# A nanobody against an ABC-type transport auxiliary lipoprotein

A tyrosine on a strand, with loops nearby, marks this site on a gammaproteobacterial ABC-type transport auxiliary lipoprotein component domain-containing protein. All structures and binding effects described here were computed, and none was measured.

Target sequence: MSLGSRHLPALLLLLASLSACSVLPEAEPIHVYRLPGTPLQAQPASSRLDRALRIATPKADRMLGSARIAVVPEGNRISAYQGARWSDDAPTLLRDRLIAAFREDGRTASVSSDDNHLHADLELLGDLRGFHAEYVGGKPQVRVSLDVNLVHSTSQRVLASRRFEVRQSAGDERLDSVVAAFGAAGDQLSRQLVDWTLAQGGRLAGR

Starting nanobody: EVQLVESGGGLVQAGGSLRLSCVASGITLGDGWNAWYRQPPGNERDWVATIFGSSIKYADSVKGRFTVSRDNAKNTLYLQMNSLEPEDTATYYCWDLGRDIWGQGTLVTVSS

The two are predicted to dock like this:
């Protein structure tokens, strides 16, 4: 028997095993989400912050500081949705949402990100303490928690501090509804933070 | 293809038992985050139980009667339902929470 003839069954077995190995399951898709947002209603200009404001990217731990969509199944355990990601790191998305919120509100003379290192009179510095879904009785609720310092840029003096915490129930248990709840929580936190910052600006002007 | 397939539903008398199965294909359940939900006829979907790693939680309405387990060798999630009541009548769904993948459901009918 020639080499080809006597080794033909082994070669066919090898080719068959390669064909079986090449039948791979379909890769699971990764869904990428932007942080949704509903623009804030513009406010009358009767109470303006006539200062340049810089918004820093919040500091966060490794999980909250990533593009993972964080979820807390119970207690102190933190995980992430495996089939989804944010379009950018969560602190960056929140910072950009806050910048947009100040611009939509309209009472702040100029607002910039910390990416540009532009000159500013005031800075908002944050520590992101919560940016995740929680399941209570099988129903998801989004928690956003941000510790904020309003800082005088040149002196680095803290002018005011506040914790902002928002909880927003999702419409149902599905991830799209959870992402919508992240957006709604971000909008509500943005409204509170803008109003608080403007109130601090009023105190500064009275000094 | 990625799917979850429930089975084991049917008609049972009150006080009876059923075991539901959810077989995963195209993904590995592992020690991931999986759940059972149910939808009673004409009502909203209700949470039944969740398993994540070794942690298991139940809705108050099923505590002590229902047991969740997972057999990773068979890539299967189970729901053992004992002391069934007519109020347990629903379509039961398996969910992989981390991937947001639902099964098609299996109908359980509990007659009085």
């Amino acid at each position: 028997m020639s080499l080809g003839s006597r080794h033909l069954p082994a070669l066919l077995l090898l080719l068959a095993s390669l064909s079986a190995c090449s039948v791979l399951p379909e890769a699971e898709p990764i869904h990428v989400y932007r942080l949704p947002g509903t623009p804030l209603q513009a406010q009358p200009a009767s109470s303006r912050l006539d200062r340049a404001l810089r918004i820093a990217t919040p500091k966060a731990d490794r999980m909250l500081g990533s593009a993972r969509i964080a979820v807390v199944p119970e207690g102190n355990r933190i995980s992430a949705y495996q089939g989804a990601r944010w379009s950018d790191d969560a602190p960056t998305l929140l910072r950009d949402r806050l910048i947009a919120a100040f611009r939509e509100d309209g009472r702040t003379a100029s607002v910039s990100s910390d990416d540009n290192h532009l000159h500013a009179d005031l800075e908002l510095l944050g520590d992101l303490r919560g940016f995740h879904a929680e399941y209570v009785g099988g129903k998801p609720q989004v928690r956003v928690s941000l510790d904020v310092n309003l800082v005088h840029s040149t002196s680095q003096r803290v002018l005011a501090s506040r914790r902002f915490e928002v909880r927003q129930s999702a419409g149902d248990e599905r991830l799209d509804s959870v992402v919508a709840a992240f957006g709604a929580a971000g909008d509500q936190l943005s409204r509170q933070l803008v109003d608080w910052t403007l109130a601090q600006g009023g105190r500064l002007a009275g000094r | 293809e990625v799917q979850l397939v429930e089975s084991g539903g049917g008609l049972v008398q009150a006080g009876g038992s059923l075991r539901l199965s959810c077989v995963a294909s195209g993904i590995t359940l592992g020690d991931g985050w999986n759940a059972w939900y149910r939808q009673p006829p004409g009502n909203e979907r209700d949470w039944v139980a969740t398993i994540f790693g070794s942690s298991i939680k139940y809705a108050d309405s099923v505590k002590g009667r229902f047991t969740v387990s997972r057999d990773n060798a068979k890539n299967t999630l189970y729901l053992q339902m004992n002391s069934l009541e007519p109020e347990d009548t629903a379509t039961y769904y398996c969910w992989d929470l981390g991937r947001d993948i639902w099964g098609q459901g299996t109908l359980v009918t509990v007659s009085s």

Numbering is sequential along each chain rather than by an antibody scheme. Initially, the target's Tyr135 met the nanobody's Trp33, Trp95 and Leu97. CDR2 lay against the target loop carrying Pro73, Glu74 and Arg77, while CDR3 reached Gln82 and Leu175. Each variant was built on, and compared with, the best design so far.

## CDR3 beside Tyr81 and Gln82

The G98L variant showed better predicted binding and was carried forward. The binder's Gly98 had formed backbone hydrogen bonds with the target's Gln82 and Gly83. Leucine kept the bond to Gln82 and added side-chain contact with Ser79. The extra buried surface apparently outweighed losses elsewhere, including the salt bridge from the binder's Arg99 to the target's Glu28 and Lys57's packing against the target's Glu74.

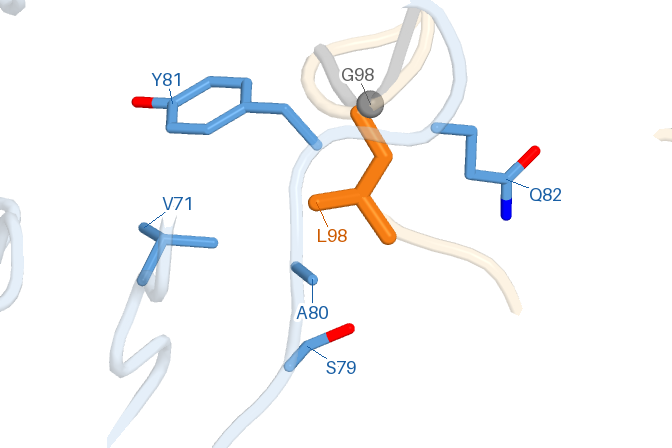
G98L near Ser79 and Gln82, with the old side chain gray, the new one orange and target residues blue. Throughout, dashed lines are the polar contacts of just the one model drawn; some don't hold up in repeat predictions, and the text doesn't count them.

Due to L97G, the modelled interaction was reinforced, and this mutation was also kept. Leu97 in CDR3 had rested against the target's Tyr81 and Tyr135, whereas glycine only grazed Tyr81. Elsewhere, the binder's Lys57 and Asp100 gained contact with Glu74 and Arg174, respectively, and Trp33 lost contact with Val72. Removing the side chain may have relieved crowding or let the loop settle differently.

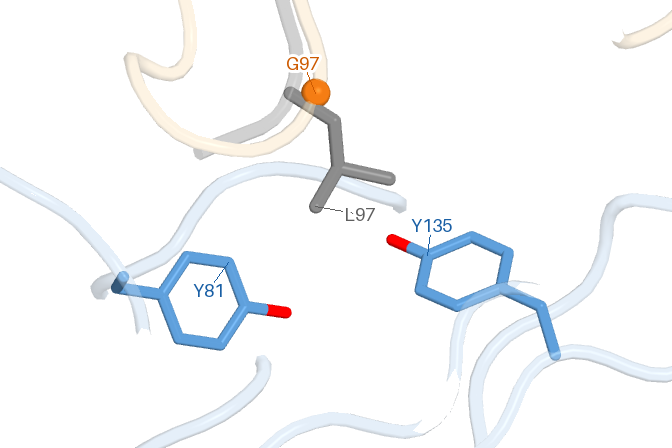
L97G beside the target's Tyr81 and Tyr135.

## CDR1 and CDR2 around Pro73

The W33S variant was likely to bind far less avidly than the best design so far. Trp33 in CDR1 had spanned the target's Val71, Pro73 and Tyr135, and with serine the complex could not be modelled reliably. A small polar side chain presumably could not cover this largely nonpolar patch.

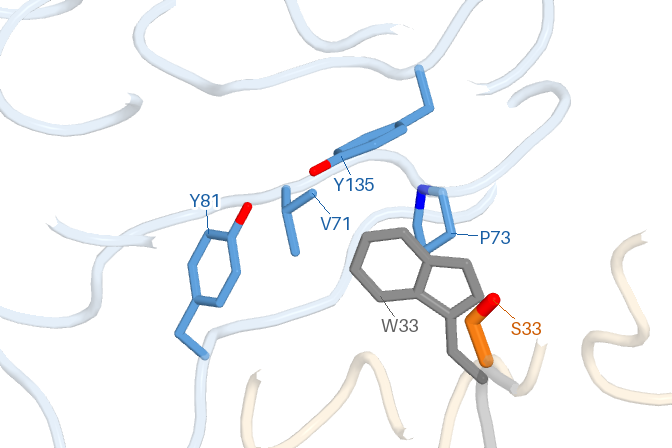
W33S overlaid on the earlier pose, with the target's Val71, Pro73 and Tyr135.

Predicted binding, given F52Y, dropped sharply. Phe52 in CDR2 had lain against the target's Pro73 and Arg77, but the tyrosine variant had no dependable placement. Its added hydroxyl may have lacked room or a hydrogen-bonding partner.

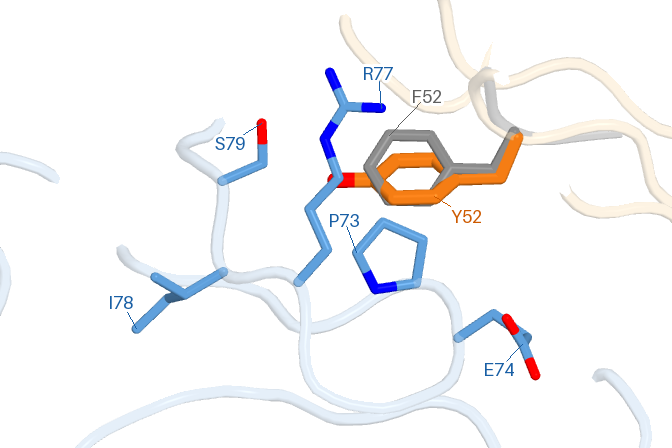
F52Y overlaid on the earlier pose, near the target's Pro73 and Arg77.

The D31S variant showed much poorer predicted binding, and its position on the target was uncertain. Asp31 in CDR1 had only brushed the target's Arg77, so direct contact does not explain the loss. The aspartate may have attracted the arginine at a distance or helped shape its own loop.

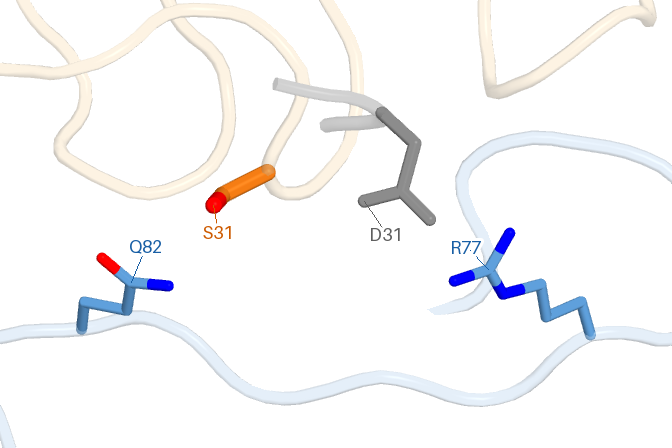
D31S overlaid on the earlier pose, with the target's Arg77 and Gln82.

Due to F52M, the computed interaction was severely undermined, and no reliable binding geometry emerged. Methionine is hydrophobic but flexible, and probably could not replace the flat face that the binder's Phe52 presented to Pro73 and Arg77.

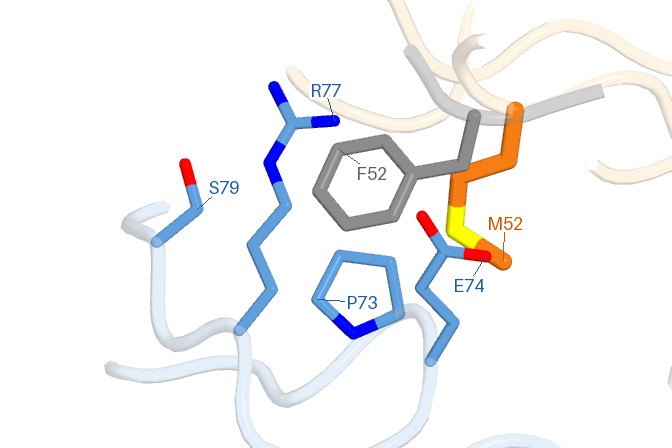
F52M near the target's Pro73, Glu74 and Arg77.

## The flanks of Tyr135

The G97R variant was expected to bind far less avidly than the best design so far. The binder's Gly97 had made only glancing contact with the target's Tyr81, and the arginine variant could not be placed with confidence. Since glycine had also outperformed leucine, the position seemed to have little room for bulk.

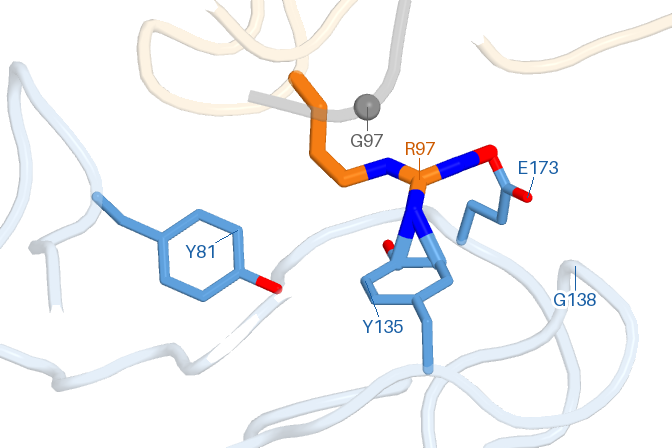
G97R among the target's Tyr81, Tyr135 and Glu173.

Modelled binding, given W95Y, fell steeply. Trp95 in CDR3 had pressed against the target's Tyr135 and Glu173. Tyrosine formed a hydrogen bond to the Glu173 backbone but gave up that packing, and the new bond was apparently a poor exchange for the broad indole surface.

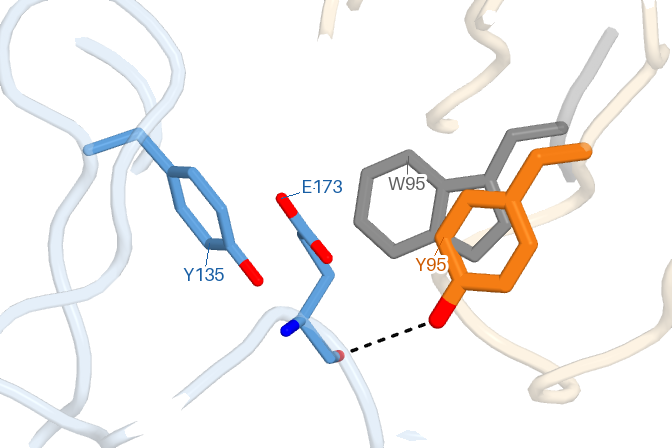
W95Y beside the target's Tyr135 and Glu173.

The W33Y variant showed far weaker predicted binding and no trustworthy orientation. Although aromatic, tyrosine is smaller than tryptophan and ends in a hydroxyl, which probably suited it poorly to the patch formed by the target's Val71, Pro73 and Tyr135.

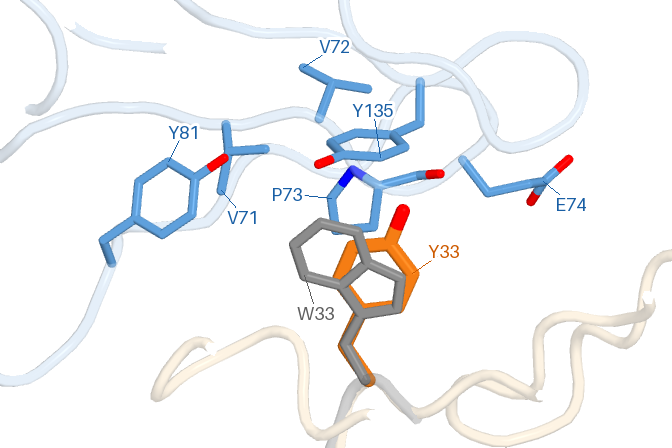
W33Y overlaid on the earlier pose, with the target's Val71, Pro73 and Tyr135.

## The Val71 and Pro73 surface

Due to L98F, the predicted interaction was strengthened, and this variant became the best design so far. In the preceding design, the binder's Leu98 had touched the target's Gln82 and hydrogen-bonded to its backbone. Phenylalanine preserved both interactions and also reached Val71, Pro73 and Ser79. Its ring thus joined Trp33 on the same nonpolar patch, a plausible source of the gain.

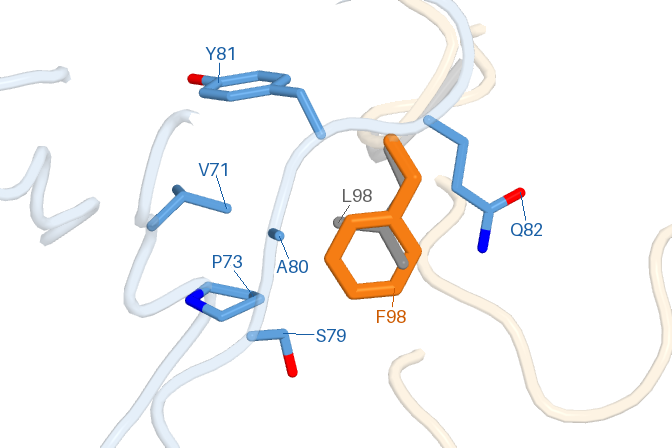
L98F with the target's Val71, Pro73, Ser79 and Gln82.

The W33F variant was likely to bind much less avidly than the best design so far. Phenylalanine retained Trp33's contacts with the target's Pro73 and Tyr135 but lost Val71. Taken with the serine and tyrosine results, this suggested that the full reach of the indole mattered.

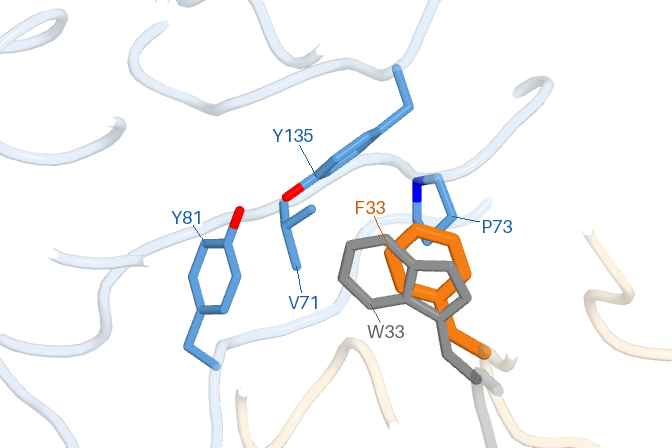
W33F beside the target's Val71, Pro73 and Tyr135.

Computed binding, given F52G, dropped greatly, leaving the complex poorly defined. Glycine removed the ring that had covered the target's Pro73 and Arg77. As tyrosine and methionine had also fared badly, the position appeared to need a closely fitting, nonpolar aromatic group.

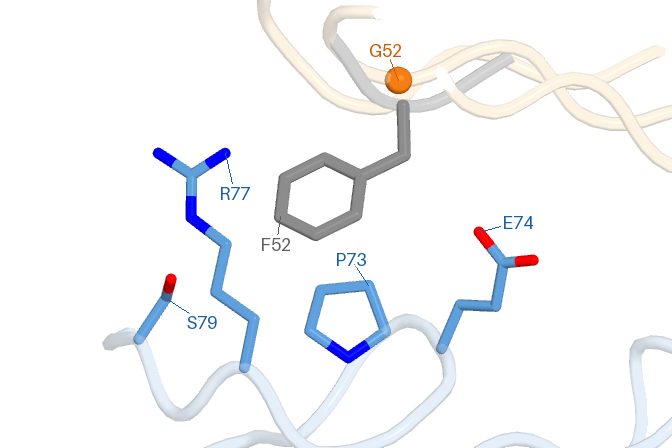
F52G overlaid on the earlier pose, near the target's Pro73 and Arg77.

## Glu74 and the neighboring loop residues

The S55K variant showed essentially unchanged predicted binding and was not adopted. Ser55 in CDR2 had hydrogen-bonded to the target's Glu74. Lysine instead lay against that glutamate without forming a salt bridge, and the binder's Phe52 also gained contact with it. The exchange seemed roughly even.

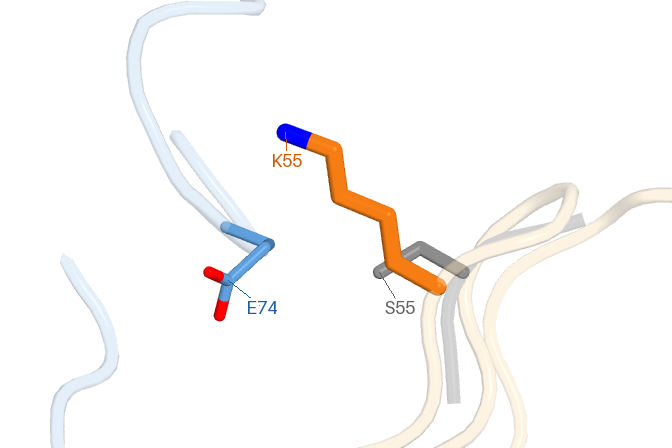
S55K beside the target's Glu74.

Due to F98I, the modelled interaction was badly undermined. Isoleucine kept the backbone bond and packing with the target's Gln82 and touched Tyr81, but lost Phe98's contacts with Val71, Pro73 and Ser79. The binder's Asp100 also stopped packing against Leu175. The shorter, beta-branched side chain probably could not reach across the patch.

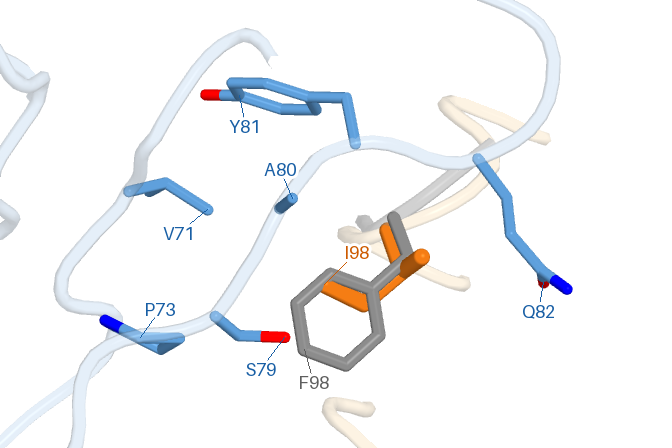
F98I with the target's Val71, Pro73, Tyr81 and Gln82.

The K57S variant was expected to bind about as well as the best design so far, which was retained. Lys57 in CDR2 had leaned on the target's Glu74 and formed a salt bridge with it, whereas serine scarcely reached it. The ion pair seemed to contribute little, as is common when water competes for both charges.

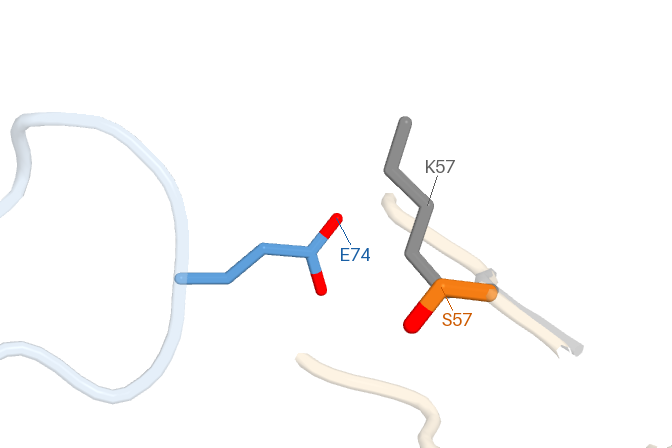
K57S beside the target's Glu74.

## Aromatic contacts with Tyr135

Predicted binding, given W95Y in the design now carrying Phe98, dropped. The binder's Trp95 had rested on the target's Tyr135, while tyrosine only skimmed Tyr135 and Glu173. The binder's Trp33 gained contact with Tyr81, apparently without making up the difference. The penalty was milder than before, but both backgrounds favored the larger ring.

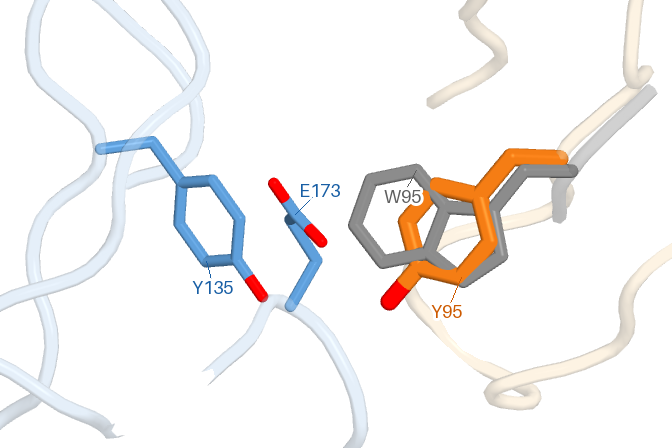
W95Y in the Phe98 background, with the target's Tyr135 and Glu173.

The W33Y variant, likewise rebuilt with Phe98, showed much poorer predicted binding and again lacked a reliable placement. Phe98's own contacts with the target's Val71 and Pro73 apparently could not compensate for losing the tryptophan that linked those residues to Tyr135.

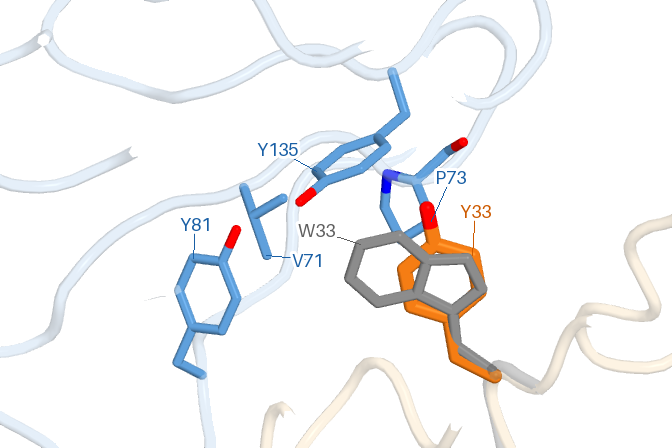
W33Y in the Phe98 background, overlaid on the earlier pose with the target's Val71, Pro73 and Tyr135.

## The complete interface

The best design overall carried L97G+G98F, the latter reached by way of leucine. It was predicted to bind far better than the starting nanobody, with a confidently modelled interface.

Final nanobody: EVQLVESGGGLVQAGGSLRLSCVASGITLGDGWNAWYRQPPGNERDWVATIFGSSIKYADSVKGRFTVSRDNAKNTLYLQMNSLEPEDTATYYCWDGFRDIWGQGTLVTVSS

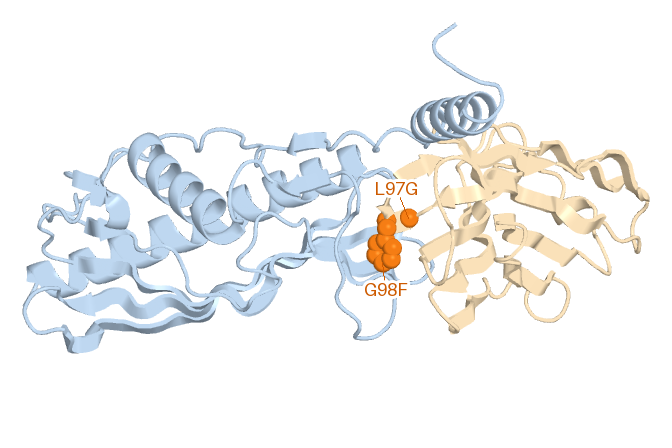
The final complex, with the target pale blue, the binder pale orange and the side chains changed by L97G+G98F as orange spheres.

For this target, the predictions favored aromatic coverage of Val71, Pro73 and Tyr135. On the binder, that meant tryptophan at 33 to span the patch, tryptophan at 95 against Tyr135, phenylalanine at 52 against Pro73 and Arg77, and phenylalanine at 98 to reach Val71 and Pro73 while its backbone bonded to Gln82. Glycine was preferred at 97, and aspartate over serine at 31. Positions 55 and 57, facing Glu74, each tolerated the polar substitution tried. The binder's Tyr37, Trp47, Arg99, Asp100 and Trp102 also contacted the target, but their importance was untested.

The predictions argued against smaller side chains at 33 and 95, bulk at 97, isoleucine at 98, and either adding a hydroxyl to the ring at 52 or removing that ring. Close fit against the target's nonpolar surface appeared to matter more than the salt bridges to Glu28 and Glu74.